# Binding a HIT-like protein with a minibinder

The target was a HIT-like protein from the unclassified Parcubacteria group.

Target sequence: MLNSNCIFCKIIKGEIAAQKYYEDDNFLAIFDKAPISNGHLVLFSKNHYNDIQEMPELEWQKLLSLARQLAEKQMAEIKTDGYNLLINQGEAAQSGIPHRPHIHIIPRRFGDGLKIDPR

Starting binder sequence: GNYRYRVRKAIKNPEKFYIYLMVVEGADYEELRKKAKKRGFSEEKIEKLIEIKKKFWESYGSPEVEKYLEKLAEILLN

Predicted starting complex, target first:
């Protein structure tokens, strides 16, 4: 189901342009326009959910499996040294869009100087 | 591409950086207004944030996108 006020839903409908990395009937991965690292992807369901617990368990499992597959495919394509998969749930975890579950796929290289802000 | 990381280092105030995240990750406008007001932003700055968010999401290509990201950072640093 789509939500007319949601940026990701607008991208799915073609109302907002985005650079797509992967798309099927159920999922979309796009390049983040304000990336943490070169190649930073955001992966989400084409069905709008307001939080993770609204997403059917099987769809959630497929989303997670796809995130790993895309991260590994991208690592081979752009020859990176690793990746982070981040799911930021809630304001305390610094989710900038807390009403739309999504997975960040962040390419990593030795010496990139980045710190995913651990405790 | 590591623009977000560089902005994170420039915007040292984590409350202001969260507003940056809401803009670039696409939070809805009412939530953005609410969270910015809670963090002490003036109504003038809030309207500038809303305008920048609209332009950022409408923009194409690296030079234009980067222009709005720079403007966003300027609002949050001042």
């Amino acid at each position: 189901m789509l939500n007319s006020n949601c940026i990701f839903c607008k991208i799915i409908k073609g109302e907002i342009a985005a650079q797509k990395y992967y798309e099927d009937d159920n999922f979309l991965a796009i390049f983040d326009k304000a990336p943490i690292s070169n190649g930073h992807l955001v992966l989400f369901s084409k069905n709008h959910y307001n939080d993770i617990q609204e997403m059917p368990e099987l769809e959630w499992q497929k989303l997670l499996s796809l995130a790993r597959q895309l991260a590994e495919k991208q690592m081979a394509e752009i020859k990176t040294d690793g990746y982070n998969l981040l799911i930021n749930q809630g304001e305390a975890a610094q989710s900038g869009i807390p009403h739309r579950p999504h997975i960040h796929i962040i390419p990593r290289r030795f010496g990139d100087g980045l710190k995913i802000d651990p405790r | 591409g590591n623009y977000r990381y560089r902005v994170r280092k420039a915007i040292k105030n984590p409350e202001k950086f969260y507003i940056y995240l809401m803009v670039v990750e696409g939070a809805d406008y009412e939530e953005l207004r609410k969270k910015a007001k809670k963090r002490g932003f003036s109504e003038e700055k809030i309207e500038k944030l809303i305008e920048i968010k609209k332009k950022f999401w409408e923009s194409y290509g690296s030079p234009e996108v980067e222009k709005y990201l720079e403007k966003l950072a300027e609002i949050l640093l001042n």

All structures and binding outcomes here were computed, not measured.

## The second helix and its neighbours

I'd call Leu21 to Asn with Gly61 to Ala a predicted loser against the starting binder, the initial template (the best design so far). Leu21 had rested against target Gln94, whereas Asn21 hydrogen-bonded to its backbone. Position 61 made no lasting contact either way. Binder Arg4 and Tyr18 lost contacts with target Ile36 and the Ser95 backbone, respectively, which may have outweighed the gains.

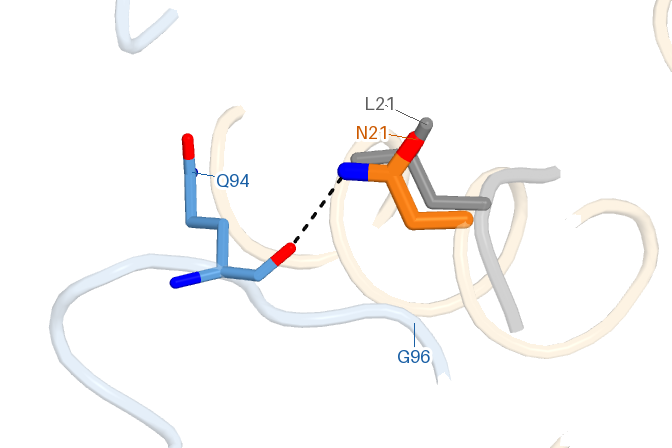
Leu21 to Asn beside target Gln94 and Gly96, with the old side chain gray, the new one orange and target residues blue. Each close-up shows one of several predicted models, with close polar atoms joined by dashes; the text goes by what most predictions agree on, which may be fewer bonds.

Once Arg4 to Ile, Trp57 to Glu and Val65 to Glu were made, the predicted grip was far looser, with no reliable pose. Isoleucine could not reproduce Arg4's salt bridge to target Asp32, and the glutamates put charge where side chains had packed against target Ile7 and Lys33. Any of these could have contributed.

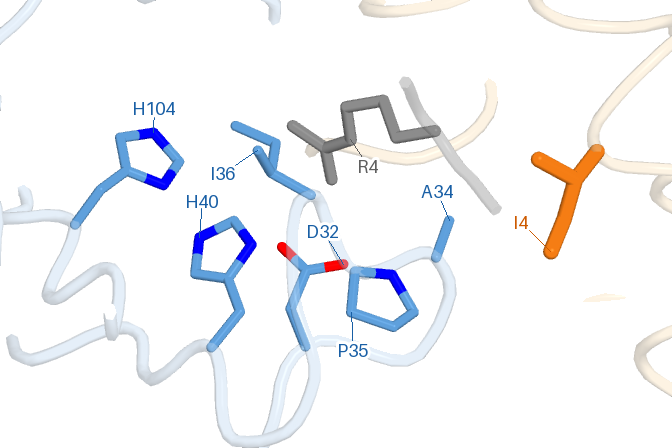
Arg4 to Ile, laid onto the earlier pose, near target Asp32, Ala34, Pro35 and Ile36.

Carrying Asn2 to Tyr, Phe17 to Met, Ala27 to Asn and Arg39 to Trp, the binder formed a far weaker modelled interaction and could not be placed with confidence. Only Arg39 had made a firm contact, a salt bridge with target Glu91, but this variant did not isolate its role.

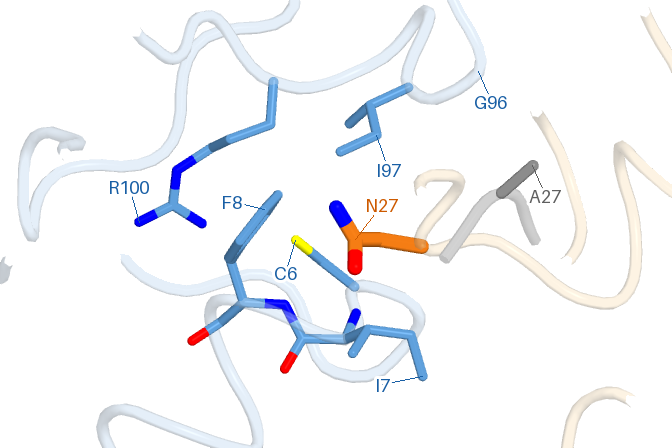
Ala27 to Asn near target Ile7, Gly96 and Ile97.

Against the template, Gly1 to Ile, Met22 to Leu, Ala27 to Asn and Lys35 to Val lost heavily on predicted binding. No dependable complex emerged. Gly1 had made backbone hydrogen bonds with target Ser37 and Asn38, Lys35 had paired with target Glu91, and the others had brushed target Gly96. The cause remained unresolved.

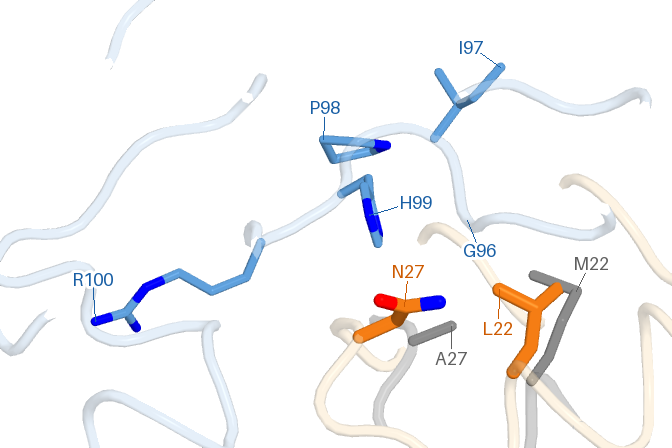
Ala27 to Asn and Met22 to Leu along target Gly96 through Arg100.

I'd call Leu21 to Ser, Glu25 to Thr and Phe56 to Gln a large predicted loss. The original side chains had lain against target Gln94, Gly96 and Lys33, respectively. Smaller replacements may have thinned that packing, though the pose was too uncertain to tell.

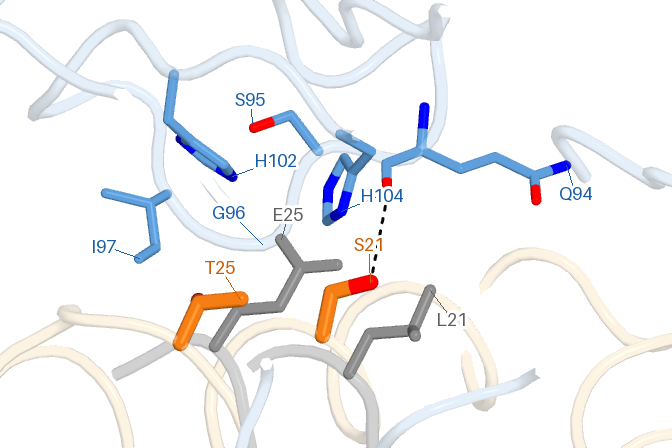
Glu25 to Thr and Leu21 to Ser near target Gln94, Gly96 and His104.

## The amino terminus and first helix

Once Arg8 to Lys and Gly61 to Ala were made, the binder was predicted to grip more tightly, and this variant became the template. Arg8 had lacked a stable partner, while Lys8 kept the positive charge and grazed target Gln94, Asp117 and Arg119. Ala61 made no persistent contact, so the contacts explained little of the gain.

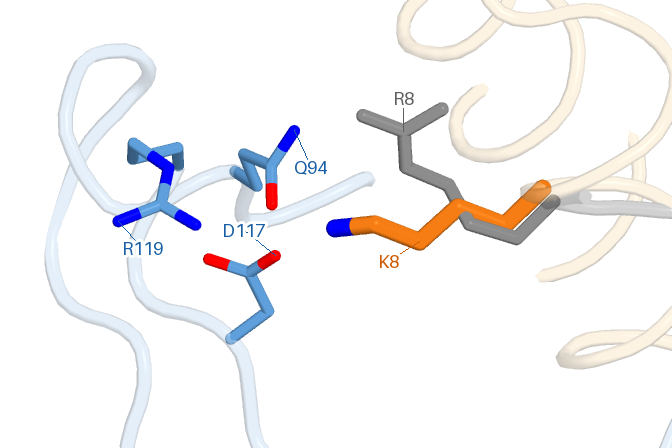
Arg8 to Lys near target Gln94, Asp117 and Arg119.

Carrying Asn2 to Gly, Arg6 to Lys, Lys8 to Arg and Ala61 to Gly, the binder had a far weaker computed interaction and no trustworthy placement. This undid both accepted replacements and trimmed Asn2, which had lightly met target Pro35 through Ser37 and Leu114. The glycines may also have loosened the binder's loops.

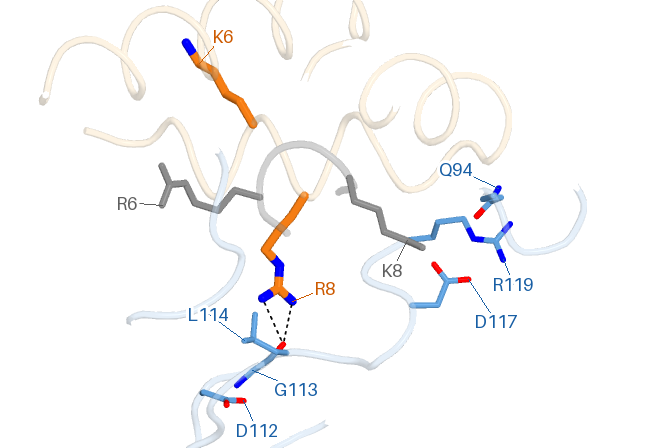
Lys8 to Arg and Arg6 to Lys near target Leu114, Asp117 and Arg119.

Against the template, Arg4 to Asn, Tyr18 to Asp and Ser59 to Ala lost badly on predicted binding. The pose was unresolved. Asparagine lacked the reach and charge to form Arg4's bridge with target Asp32, and aspartate put negative charge where Tyr18 had leaned on target Glu91. Both were plausible costs.

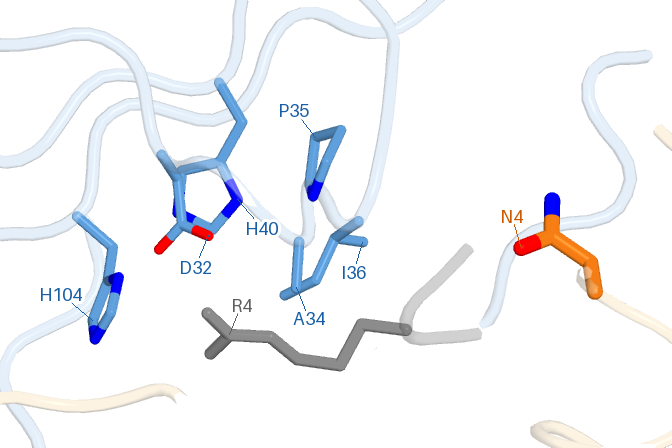
Arg4 to Asn, laid onto the earlier pose, near target Asp32, Ala34 and Ile36.

I'd call Asn2 to Val, Phe17 to Tyr, Tyr20 to Phe and Leu21 to Asn a predicted winner, and all entered the template. Asn21 again exchanged packing on target Gln94 for a hydrogen bond to its backbone, while the other replacements made little or no contact. Binder Tyr60 gained hydrogen bonds to the backbone of target Phe31 and Lys33 as binder Phe56 released Lys33. Since Asn21 had also appeared in a loser, its company seemed to matter.

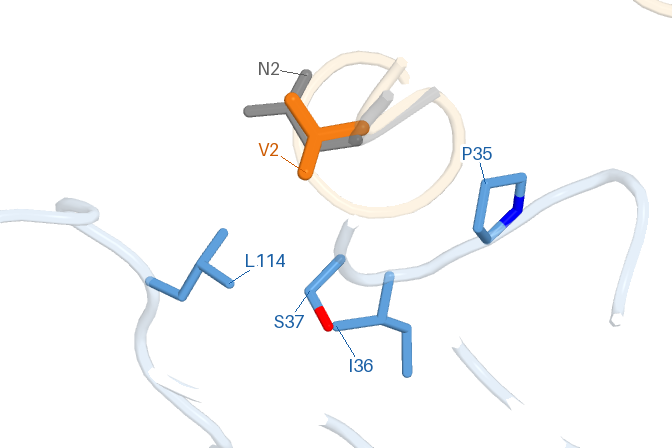
Asn2 to Val near target Pro35, Ile36, Ser37 and Leu114.

## Around target Ile7

Once Pro14 to Leu and Gly26 to Tyr were made, the expected grip was far looser, without a convincing pose. Pro14 had only skimmed target Gln94, and Gly26 target Ile7 and Ile97. Proline and glycine often shape helix ends and turns, so altered backbone geometry was a possible cause.

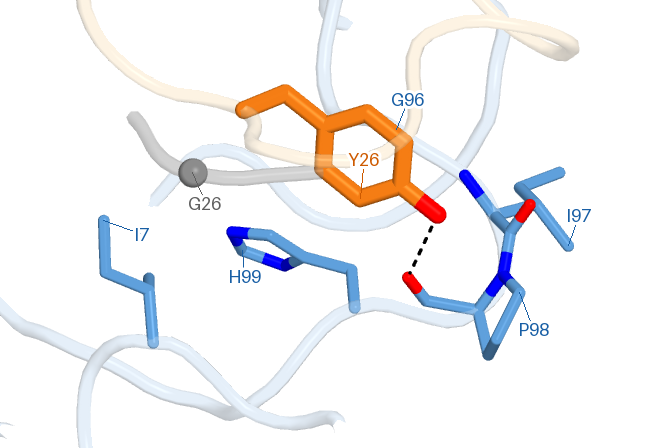
Gly26 to Tyr near target Ile7 and Gly96 through His99.

Carrying Asp28 to Ser, Trp57 to Ala and Ser59 to Asn, the binder formed a much weaker predicted interaction, and its position became uncertain. Asp28 and Ser59 had made little contact, but Trp57 had covered target Ile7 and Ile16. Alanine was probably too small for that hydrophobic patch.

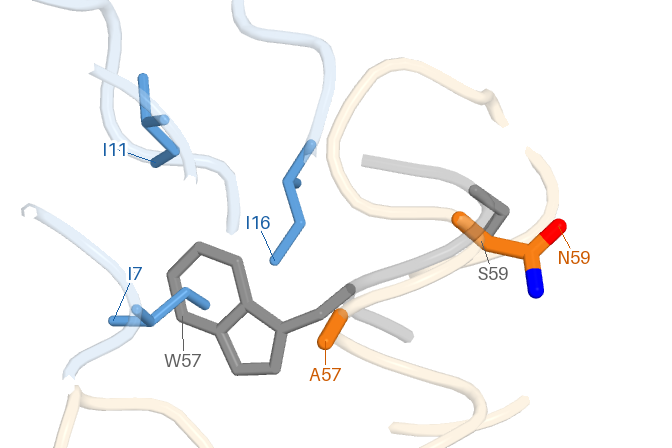
Trp57 to Ala and Ser59 to Asn near target Ile7, Ile11 and Ile16.

Against the template, Gly1 to Gln, Val2 to Ile, Tyr3 to Ser and Trp57 to Tyr fell far behind on modelled binding. Val2 and Tyr3 had merely brushed target Pro35, which made the smaller ring at position 57 a suspect, but no reliable structure was available to check.

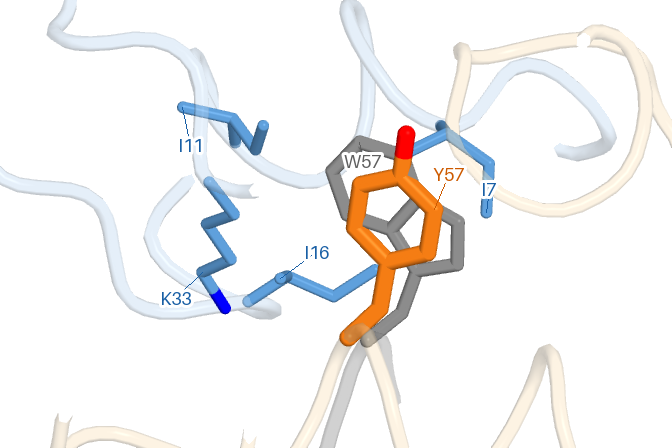
Trp57 to Tyr near target Ile7, Ile11, Ile16 and Lys33.

I'd call Tyr3 to Asn, Asn21 to Leu and Trp57 to Tyr a heavy predicted loser. Asn3 still grazed target Pro35, and Tyr57 still met target Ile7 and Ile16. Leu21 returned to packing in place of the hydrogen bond with target Gln94, and binder Tyr60 lost its bond to target Phe31. Keeping an aromatic ring on the isoleucines was apparently not enough.

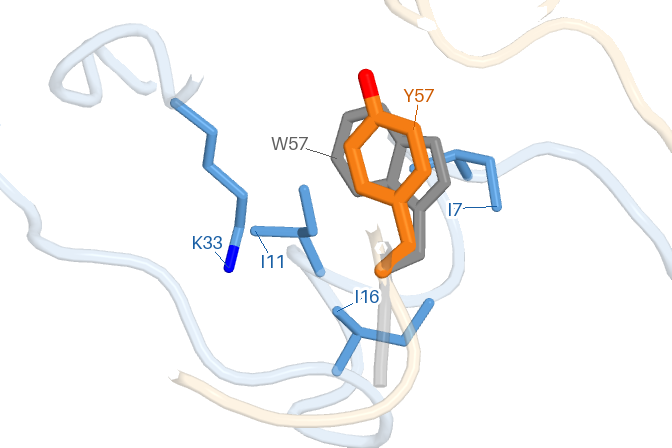
Trp57 to Tyr with target Ile7, Ile11, Ile16 and Lys33.

## Target Glu91, Lys33 and nearby surfaces

Once Asp28 to Ser, Lys35 to Ala and Lys53 to Ile were made, the predicted grip tightened, giving a new template. None of the new side chains held a contact, and Lys35's salt bridge with target Glu91 disappeared. Binder Glu25 left target Gly96 and hydrogen-bonded to target His104, despite approaching the like charge of target Asp32. The benefit may therefore have been indirect.

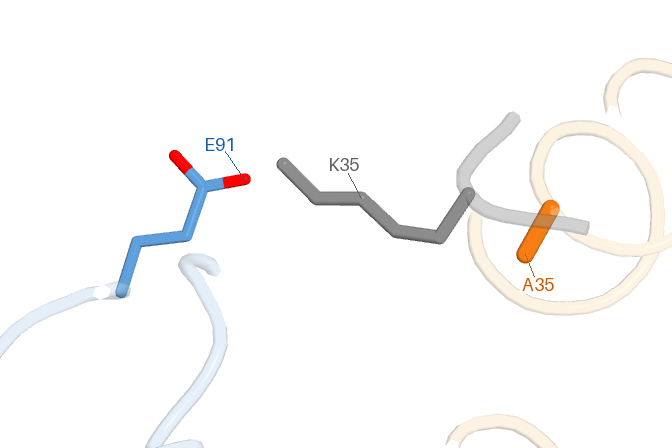
Lys35 to Ala beside target Glu91.

Carrying Tyr17 to Leu, Glu25 to Pro and Leu69 to Phe, the binder showed a far weaker computed interaction and no settled pose. Proline could not supply Glu25's hydrogen bonds to target His102 and His104, and may have distorted the helix. Tyr17's packing against target Arg119 and Leu69's against target Ala34 were also at risk.

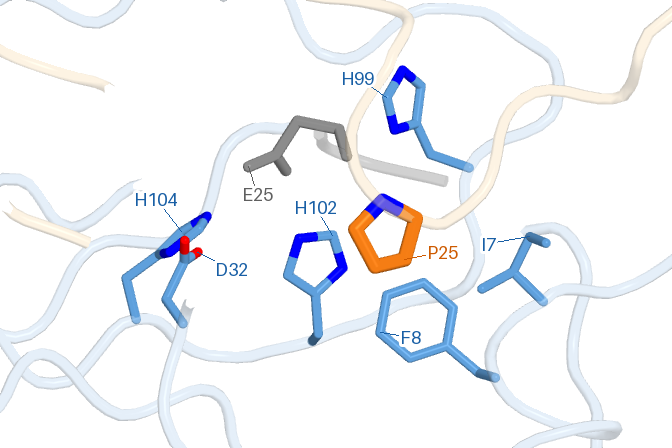
Glu25 to Pro, laid onto the earlier pose, near target Asp32, His102 and His104.

Against the template, Ala61 to Gly with Val65 to Leu lost by a wide margin on predicted binding. Ala61 had by then settled against target Ala17 and Ala18, a contact glycine lacked. Leu65 still met target Lys33, but binder Tyr60 lost its hold there, perhaps through crowding. New salt bridges from binder Lys38 and Arg39 to target Glu91 did not compensate.

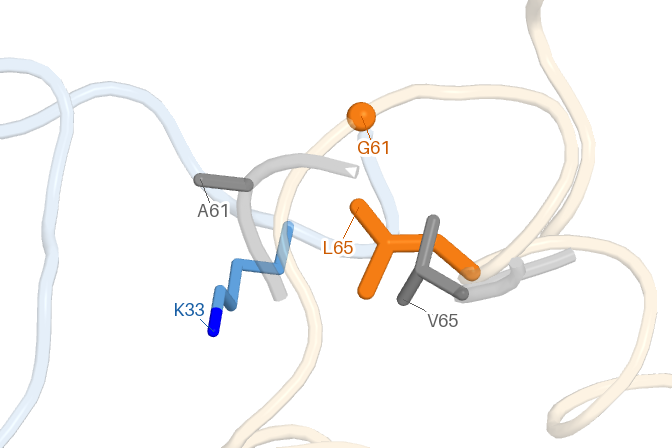
Ala61 to Gly and Val65 to Leu near target Lys33, with the old binder laid onto the new pose.

I'd call Tyr3 to His, Tyr5 to Gln, Asn21 to Gln and Glu25 to Gln a large predicted loss. Position 3 let go of target Pro35, Ser37 and Asn38, and position 5 traded target Ile36, Ile116 and Asp117 for Leu114. The longer Gln21 missed the bond to target Gln94, while neutral Gln25 left the target histidines for Gly96 and Ile97.

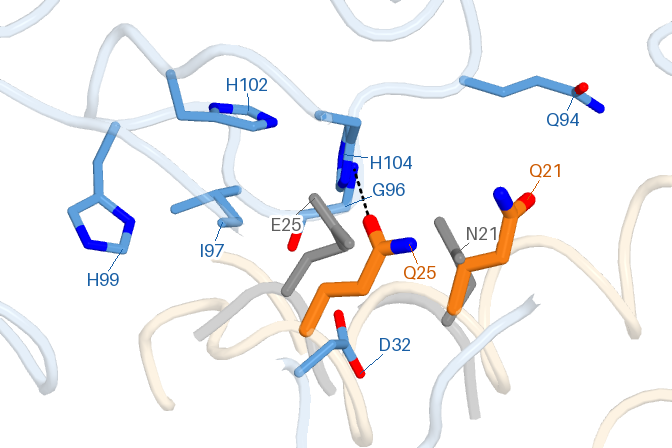
Glu25 to Gln and Asn21 to Gln near target Gln94, Gly96, His102 and His104.

## The whole interface

The best design, predicted to bind far better than the start, carried forward Val2, Lys8, Tyr17, Phe20, Asn21, Ser28, Ala35, Ile53 and Ala61.

Final binder sequence: GVYRYRVKKAIKNPEKYYIFNMVVEGASYEELRKAAKKRGFSEEKIEKLIEIIKKFWESYASPEVEKYLEKLAEILLN

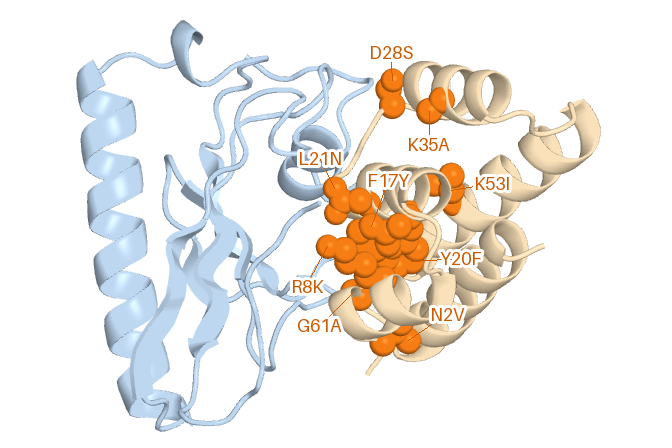
The final complex, with the target pale blue, the binder pale orange and side chains that differ from the start as orange spheres.

Because replacements came in groups, each position's needs remained an inference. The predictions favored well-placed polar groups: Arg4 and Lys8 paired with target Asp32 and Asp117, the short amide of Asn21 at the target Gln94 backbone, and Glu25 at target His102 and His104.

They also favored aromatic packing, with Tyr3 and Tyr5 along target Pro35 through Asn38, Tyr17 on target Arg119, Trp57 over target Ile7 and Ile16, and Tyr60 against target Lys33. Nonpolar Ala61, Val65 and Leu69 completed the fit at target Ala17, Lys33 and Ala34, respectively.

Salt bridges to target Glu91 appeared dispensable. The variants to avoid, by these predictions, were those that removed the charge at binder position 4 or 25, shrank Tyr3 or Trp57, replaced Pro14 and Gly26 together, or disturbed the packing around Tyr60 and Ala61.